Scientist: The target is the ubiquitin-like-specific protease ESD4, isoform X1, from Lolium perenne, possibly just one domain: MAMQIFLPLNRGLHWYAAVIIPEERDIQILNSIPSMEPGDELQHTLEGIAAYLRMAEETLKEVSKSHKWPDYDVHLWNRTTIKNLPKQKDQSSCGLFVLLFIQYWTGKKLSKKNYTERCRHL

The starting design is a 92-residue minibinder: LDYLYKQAKTFKKMTEAILKKIDDSPDGNSKESKDNKKLLKERLKDVEKFMKALKEAKKEVGDEDEALILMAKKMGEVFPGGTDFFGIRNAN

Predicted complex (target, then binder):
């Protein structure tokens, strides 16, 4: 039941996902094209989220009863690139892959083994 | 898609609360506060577009996988340069 915050991110028209996991103090990277690694936009986004979280601290306590955040400096947290993911073979399906990752990611694996074939129906 | 919709709704609620706190604060008219408010209001517009697109995708098709496909197309149309729902990434 770990909290996961999914960030659909874009670098130069390539969509990928980052997952903020406060319980592990970790940022997971879910990317359907591994050679298109995140650039400075990920760091800038995480810095902005850190500032946002500090502004939102009191409100966050109200909506999340559990204080599972070790701190709000998410831009300093460890980043784990998830390797065991389906890879897209074209240059145009990254938005669909991001949504499928968000839909089926469990924190350790994707919960549906044949979603790659579903993506290819596009 | 339900999880992502719930996440977007939570973000919207939190952002509205932050805007209210800025409006109620003694330094709410500072340049920094006005800049923060402008950014947060832009992020609210983005998250509302995202939530609207999700609801439309689920209503237009009955199958969840088809809704994902439709939502992927809508993301490209609504956010051609991408988005950060959390008001966080400045243009670089």
């Amino acid at each position: 039941m770990a909290m996961q915050i999914f960030l659909p991110l874009n670098r130069g028209l390539h969509w990928y996902a980052a997952v903020i996991i406060p319980e592990e103090r970790d940022i997971q990277i879910l990317n359907s094209i591994p050679s298109m690694e995140p650039g400075d936009e990920l760091q800038h986004t995480l810095e902005g989220i850190a500032a946002y979280l500090r502004m939102a601290e009191e409100t966050l306590k109200e909506v999340s009863k559990s204080h599972k955040w070790p701190d709000y400096d998410v831009h300093l947290w460890n980043r784990t690139t998830i390797k065991n993911l389906p890879k897209q073979k074209d240059q145009s399906s990254c938005g669909l892959f991001v949504l499928l990752f968000i839909q089926y990611w469990t924190g350790k694996k994707l919960s549906k083994k044949n979603y790659t074939e579903r993506c290819r129906h596009l | 898609l339900d999880y992502l919709y719930k996440q977007a709704k939570t973000f919207k609620k939190m952002t509205e609360a932050i805007l209210k706190k800025i409006d109620d604060s003694p330094d709410g008219n500072s340049k920094e506060s006005k800049d923060n408010k402008k950014l947060l209001k832009e992020r609210l517009k983005d998250v509302e577009k995202f939530m609207k697109a999700l609801k439309e995708a689920k209503k237009e098709v009955g199958d969840e996988d088809e809704a994902l496909i439709l939502m992927a197309k809508k993301m490209g149309e609504v956010f051609p340069g991408g988005t950060d729902f959390f008001g966080i990434r400045n243009a670089n």

Where does it sit?

Colleague: Its first helix lies along the target's Tyr52 to Val63, its third meets Leu96, Leu99 and Gln103, and its tail reaches Ile5, Pro8 and Trp15. All structures and binding outcomes here are computed, not measured.

Scientist: Each step edits the parent sequence, the best binder so far. Take phenylalanine 79 to tryptophan, in a loop touching target Trp15. How does it compare?

Colleague: Predicted binding is about the same, so the parent stays. The larger ring still meets Trp15, with a shifted pose and no evident benefit.

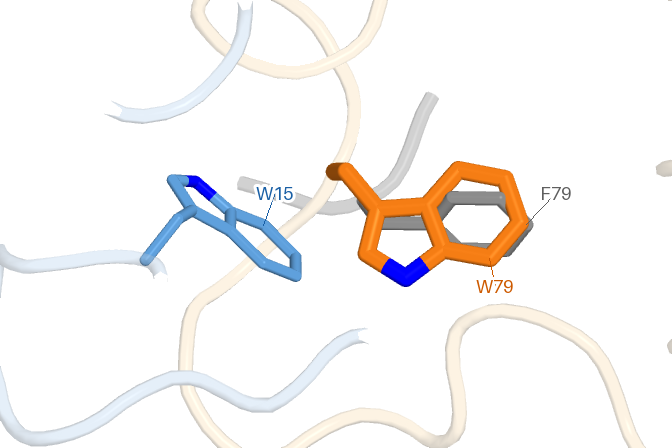
Phenylalanine 79 to tryptophan beside target Trp15, with the old side chain gray, the new orange and target residues blue. Dashes in these pictures mark polar contacts in a single prediction; some don't hold up in repeat predictions, and the text doesn't count them.

Scientist: Could alanine 72 to glycine, in the third helix against target Leu96, cost some grip?

Colleague: No, the predicted grip tightens greatly, and this becomes the parent. Glycine only grazes target Gly95, Leu96 and Leu99, but the pose shifts, and binder Leu4 and Gln7 gain hydrogen bonds to target Gln103 and Ile102. Removing the methyl probably lets the binder settle better.

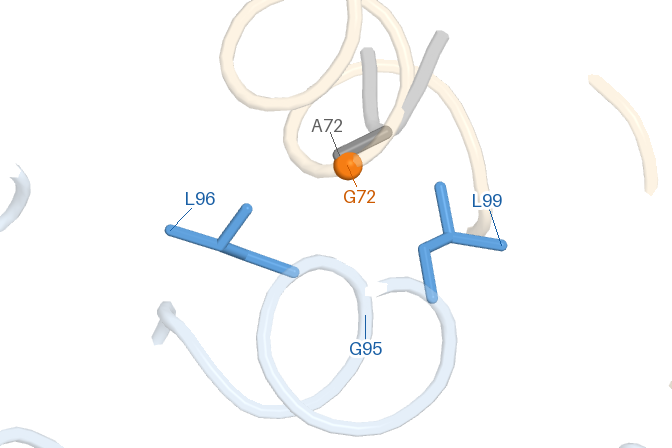
Alanine 72 to glycine, with target Gly95, Leu96 and Leu99.

Scientist: What is the net effect of methionine 75 to leucine, where that helix touches target Trp15, Gly95 and Leu99?

Colleague: A predicted loss, so methionine stays. Leucine keeps Trp15 and Gly95 but misses Leu99, perhaps lacking methionine's flexible reach.

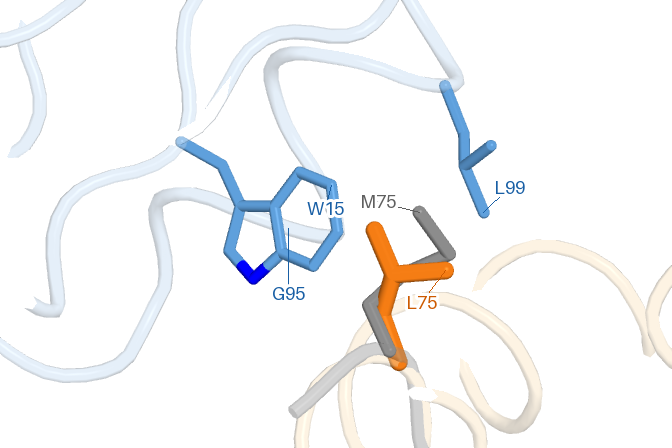
Methionine 75 to leucine, with target Trp15, Gly95 and Leu99.

Scientist: Describe asparagine 90 to histidine. This tail residue touches target Met1 and hydrogen-bonds to Ala2's backbone.

Colleague: It is predicted to bind more weakly and is dropped. Histidine touches target Met1 and Met3, which apparently cannot make up for losing that bond.

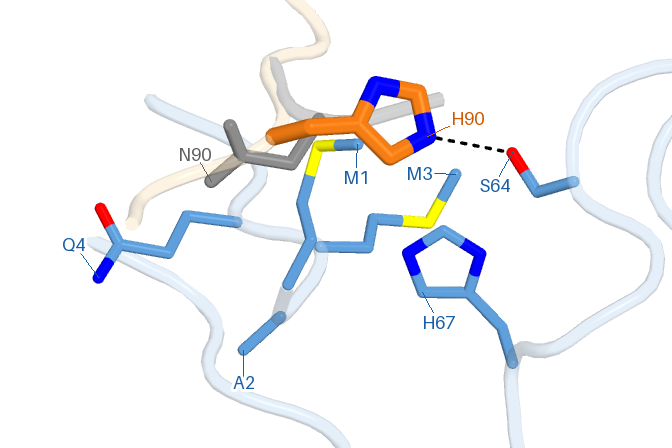
Asparagine 90 to histidine, with target Met1, Ala2 and Met3.

Scientist: Could lysine 21 to glutamine, at a first-helix salt bridge with target Glu58, loosen the hold?

Colleague: Yes, sharply in the prediction, so it is discarded. The binder's placement becomes too uncertain to read contacts from, though losing the positive charge is a plausible cause.

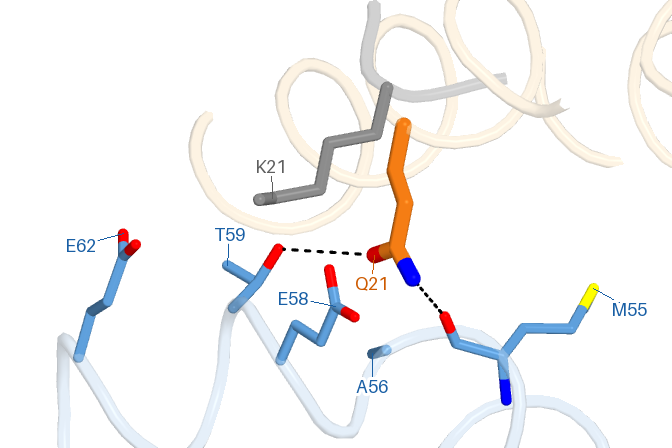
Lysine 21 to glutamine, with target Glu58, Thr59 and Glu62.

Scientist: What comes of leucine 68 to valine, in the third helix against target Leu99, Leu100 and Tyr115?

Colleague: A large predicted loss, and leucine stays. Valine seems too short for this hydrophobic patch, merely brushing it, and the first helix loses hydrogen bonds to target Ile102 and Gln103.

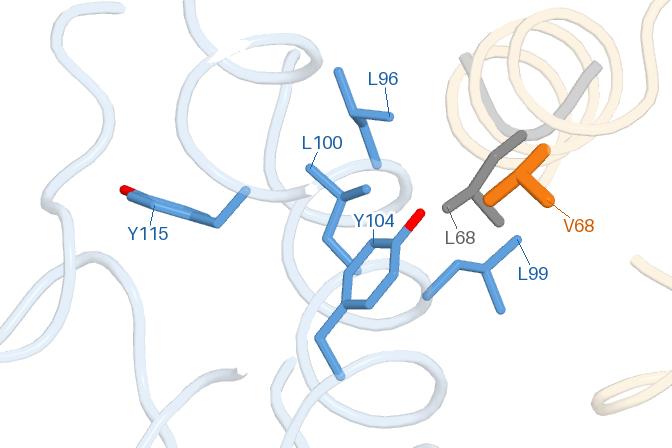
Leucine 68 to valine, with target Leu99, Leu100 and Tyr115.

Scientist: How does lysine 21 to arginine compare, back at the bridge to target Glu58?

Colleague: It is predicted to bind more tightly and becomes the parent. Arginine rests against Glu58, hydrogen-bonds to target Thr59 and bridges to Glu62. Its long, broad, charged tip likely suits this acidic stretch.

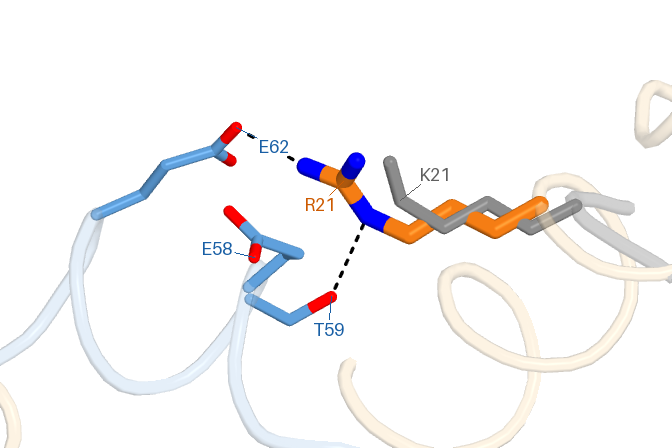
Lysine 21 to arginine, with target Glu58, Thr59 and Glu62.

Scientist: Could arginine 43 to lysine, in the second helix against target Tyr52, cost grip?

Colleague: Yes, the modelled grip loosens, so arginine stays. Lysine keeps both the charge and the Tyr52 contact, leaving no clear local explanation.

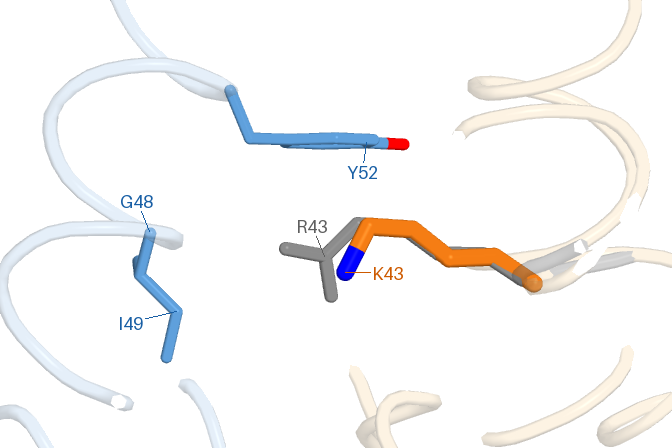
Arginine 43 to lysine, with target Gly48, Ile49 and Tyr52.

Scientist: What is the net effect of leucine 1 to histidine, aspartate 65 to asparagine and arginine 89 to isoleucine? Leu1's backbone bonds to target Gln103, and Asp65 bridges to target Arg118. Arg89, in the tail's strand, bonds to target Gln4 and Trp105 and touches Phe6.

Colleague: A predicted loss, so none is kept. His1 only skims Gln103, Asn65 has no lasting contact, and Ile89 touches just target Ile5. The lost polar links probably matter, but no single edit can be blamed.

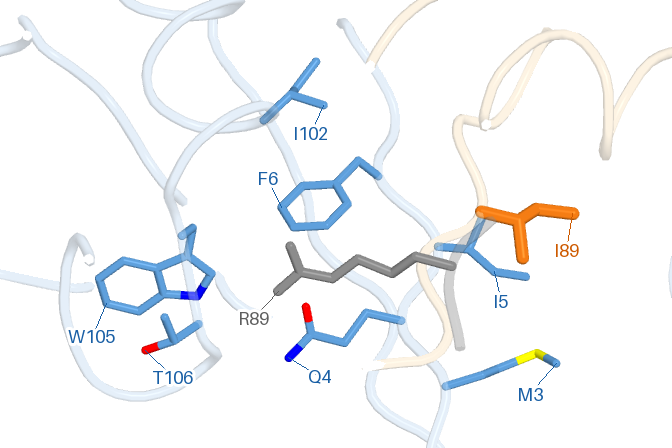
Arginine 89 to isoleucine, with target Gln4, Ile5, Phe6 and Trp105.

Scientist: Describe threonine 83 to proline, phenylalanine 85 to methionine and glycine 87 to phenylalanine. Loop residues Thr83 and Phe85 touch target Pro8, Thr83 also meets Trp15, and Gly87 pairs backbones with target Phe6.

Colleague: Predicted binding is tighter, and all three enter the parent. Pro83 keeps its neighbours, Met85 hardly reaches Pro8, and Phe87 keeps the pairing while contacting target Pro8 and Ile102. Added hydrophobic burial may help, though the credit cannot be divided.

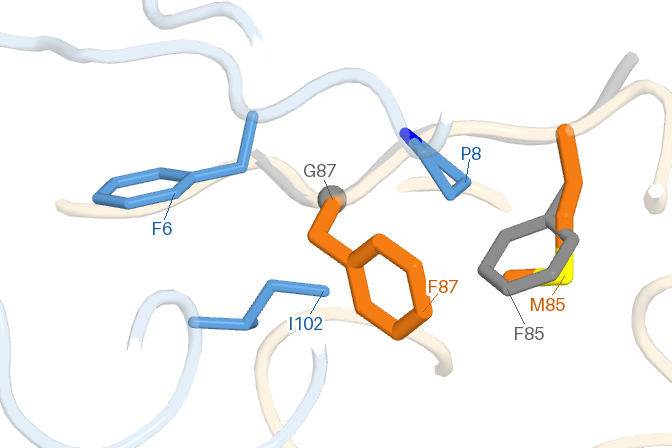
Glycine 87 to phenylalanine and phenylalanine 85 to methionine, with target Phe6, Pro8 and Ile102.

Scientist: Could arginine 43 to methionine weaken the hold? That arginine now only brushes target Gly48 and Tyr52.

Colleague: Yes, the predicted hold weakens, and the parent stands. Methionine does lie against Tyr52, so the local contacts explain this no better than they do lysine.

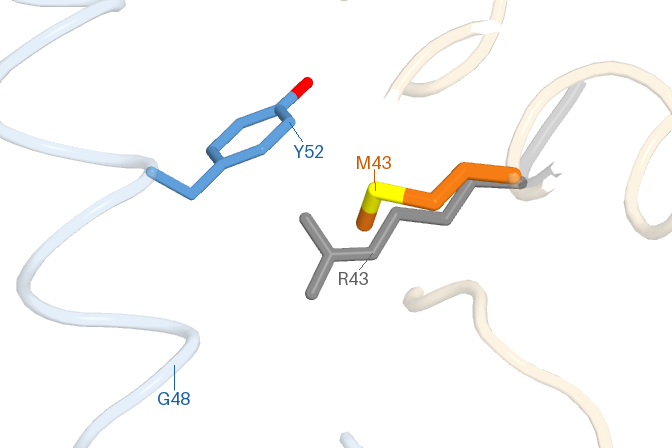
Arginine 43 to methionine, with target Gly48 and Tyr52.

Scientist: What comes of tyrosine 3 to phenylalanine, in the first helix against target Gln103?

Colleague: Essentially no predicted effect, so tyrosine stays. The ring keeps that contact, suggesting the hydroxyl adds little.

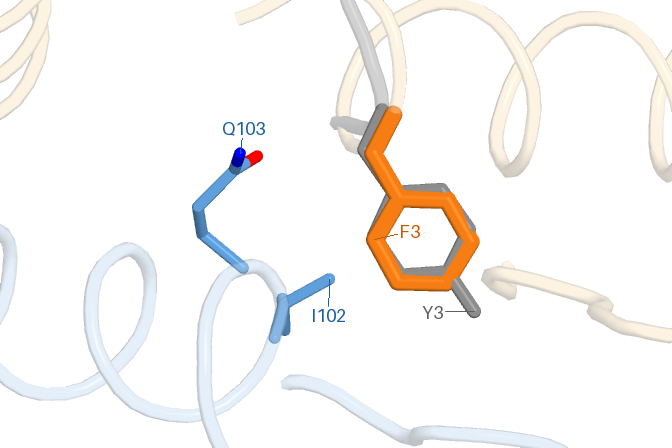
Tyrosine 3 to phenylalanine, with target Ile102 and Gln103.

Scientist: How does alanine 91 to histidine compare? That tail alanine lightly touches target Met3, Val63, Ser64 and His67.

Colleague: It is expected to bind more weakly and is dropped. His91 pairs backbones with target Ala2, while binder Asn90 loses its hold on Met1 and Ala2. The bulkier residue may displace its neighbour.

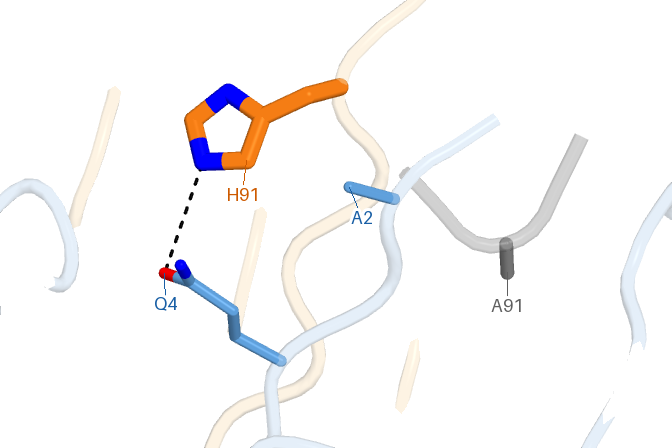
Alanine 91 to histidine, with target Ala2 and Gln4 and the old binder laid onto the new pose.

Scientist: Could arginine 89 to lysine cost grip? Arginine lies against target Gln4 and Phe6, pairs backbones with Gln4, and also hydrogen-bonds to it and to the Ile102 and Trp105 backbones.

Colleague: Yes, the predicted grip loosens greatly, so arginine stays. Lysine keeps most links but loses the packing and extra bond at Gln4, while binder Leu4 and Gln7 lose hydrogen bonds. Charge alone seems insufficient without arginine's flat, multi-donor tip.

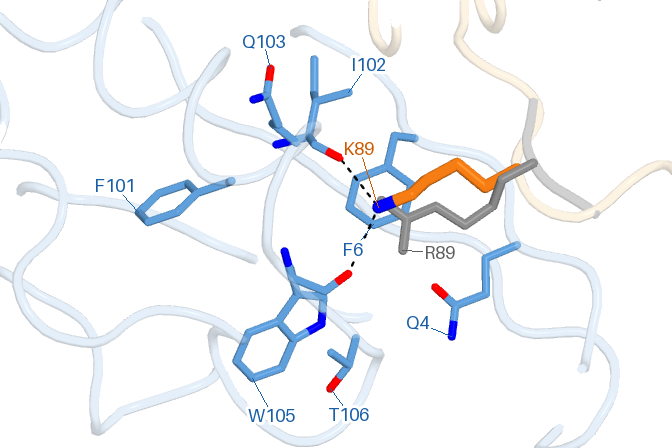
Arginine 89 to lysine, with target Gln4, Phe6, Ile102 and Trp105.

Scientist: What is the net effect of phenylalanine 86 to isoleucine, in the loop against target Ile5, Leu7, Ile49 and Tyr52?

Colleague: A predicted gain, giving a new parent. Isoleucine touches the same residues, so the contacts offer no explanation, but a smaller branched chain may fit this hydrophobic pocket more comfortably.

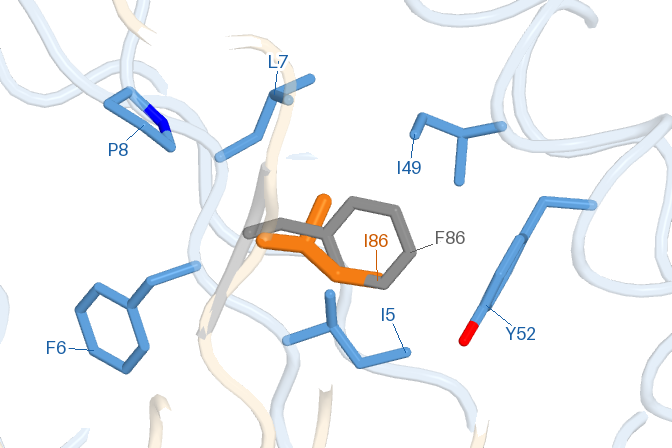
Phenylalanine 86 to isoleucine, with target Ile5, Leu7, Ile49 and Tyr52.

Scientist: Describe leucine 40 to isoleucine, glutamate 66 to methionine and lysine 73 to alanine. Second-helix Leu40 touches target Tyr52 and Met55. In the third helix, Glu66 has no stable contact and Lys73 grazes target Leu122.

Colleague: Predicted binding is much weaker, and none is kept. Ile40 retains its partners, Met66 and Ala73 make no lasting contact, and binder Leu4 and Gln7 lose hydrogen bonds. The helices may sit differently, but the responsible edit is unclear.

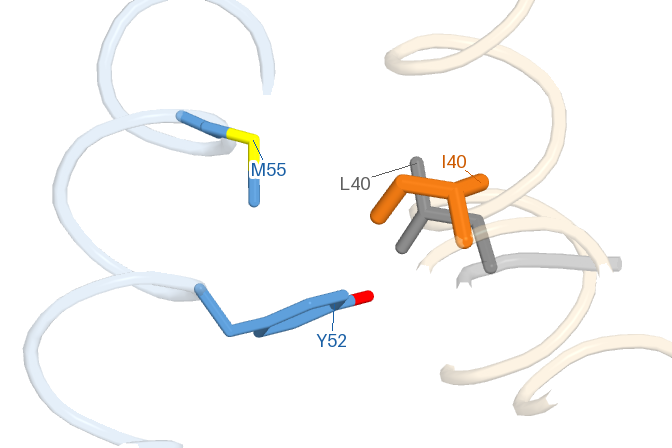
Leucine 40 to isoleucine, with target Tyr52 and Met55.

Scientist: Could leucine 40 to methionine, methionine 85 to isoleucine and isoleucine 88 to tyrosine loosen the hold? Leu40 meets target Tyr52 and Met55, Met85 skims Pro8, and Ile88, in the strand, touches Ile5.

Colleague: Yes, greatly in the prediction, so the parent stands. Met40 and Ile85 keep similar contacts, Tyr88 extends to target Met3 and Val63, and binder Arg21 loses its bond to Thr59. Crowding is possible, but the edits are not separated.

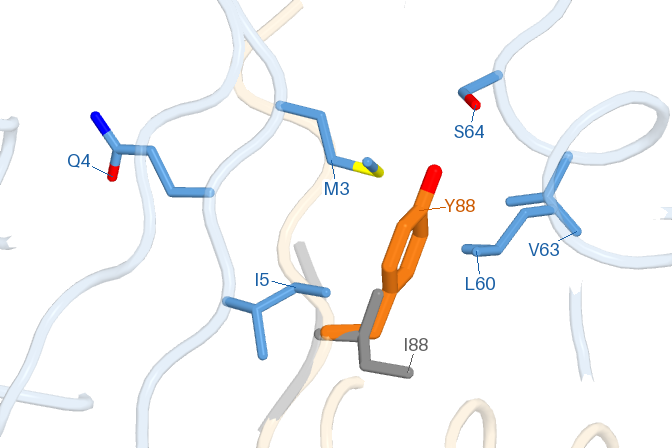
Isoleucine 88 to tyrosine, with target Met3, Ile5 and Val63.

Scientist: What comes of isoleucine 88 to asparagine alone, at that contact with target Ile5?

Colleague: A large predicted loss, so isoleucine stays. Asparagine only brushes target Met3, Gln4 and Ile5, and binder Leu4 and Gln7 lose hydrogen bonds. A polar amide probably suits this greasy spot poorly.

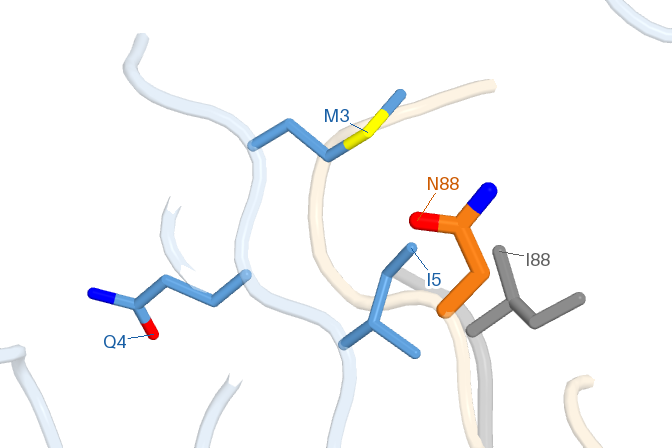
Isoleucine 88 to asparagine, with target Met3, Gln4 and Ile5.

Scientist: How do arginine 21 to methionine, proline 80 to glutamate and alanine 91 to tryptophan compare together? Arg21 engages target Glu58, Thr59 and Glu62, loop residue Pro80 grazes Asn10, and Ala91's backbone bonds to Ser64.

Colleague: They are predicted to bind more weakly and are dropped. Met21 touches only Thr59, Glu80 finds no steady partner, and Trp91 reaches target Met3, Val63, Ser66 and His67. The lost salt bridge may contribute, though it is not isolated.

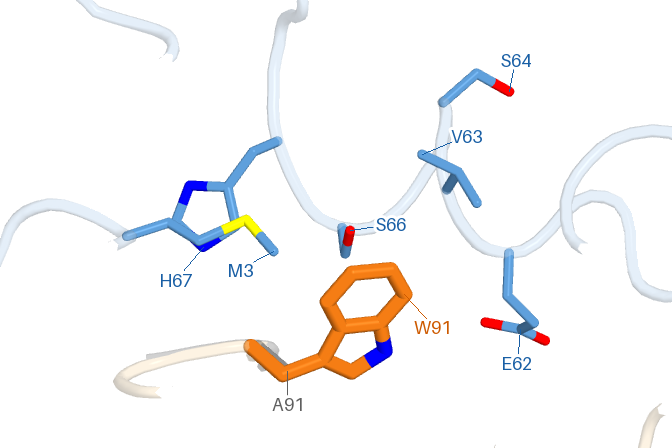
Alanine 91 to tryptophan, with target Met3, Val63, Ser66 and His67.

Scientist: Which design is best overall?

Colleague: The one carrying Arg21, Gly72, Pro83, Met85, Ile86 and Phe87, with a confidently modelled interface and far better predicted binding than the start: LDYLYKQAKTFKKMTEAILKRIDDSPDGNSKESKDNKKLLKERLKDVEKFMKALKEAKKEVGDEDEALILMGKKMGEVFPGGPDMIFIRNAN

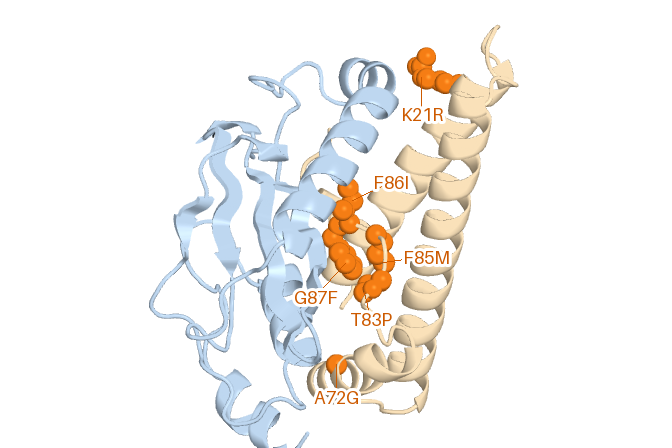
The final complex, target pale blue and binder pale orange, with side chains that differ from the start as orange spheres.

Scientist: So what does this target want?

Colleague: The predictions favor hydrophobic cover with well-placed polar anchors. Against the target helix bearing Leu96 and Leu99, they favor glycine at binder position 72 and the reach of Leu68 and Met75. Binder Met14, Ile18 and Leu40 cover the region around target Tyr52.

In the binder's tail, they favor a strand paired with target Gln4 and Phe6, branched hydrophobic side chains at 86 and 88, and Phe87 as introduced with Pro83 and Met85. Arginine is preferred at 21, facing the target's acidic residues, at 89, linking Gln4 to the Ile102 and Trp105 backbones, and, less explicably, at 43.

They argue against neutralizing binder position 21, shortening 68, making 88 polar, putting lysine at 89 or placing histidine at 90 or 91. Several of the largest predicted losses also break the hydrogen bonds from binder Leu4 and Gln7 to target Gln103 and Ile102, so those look worth preserving.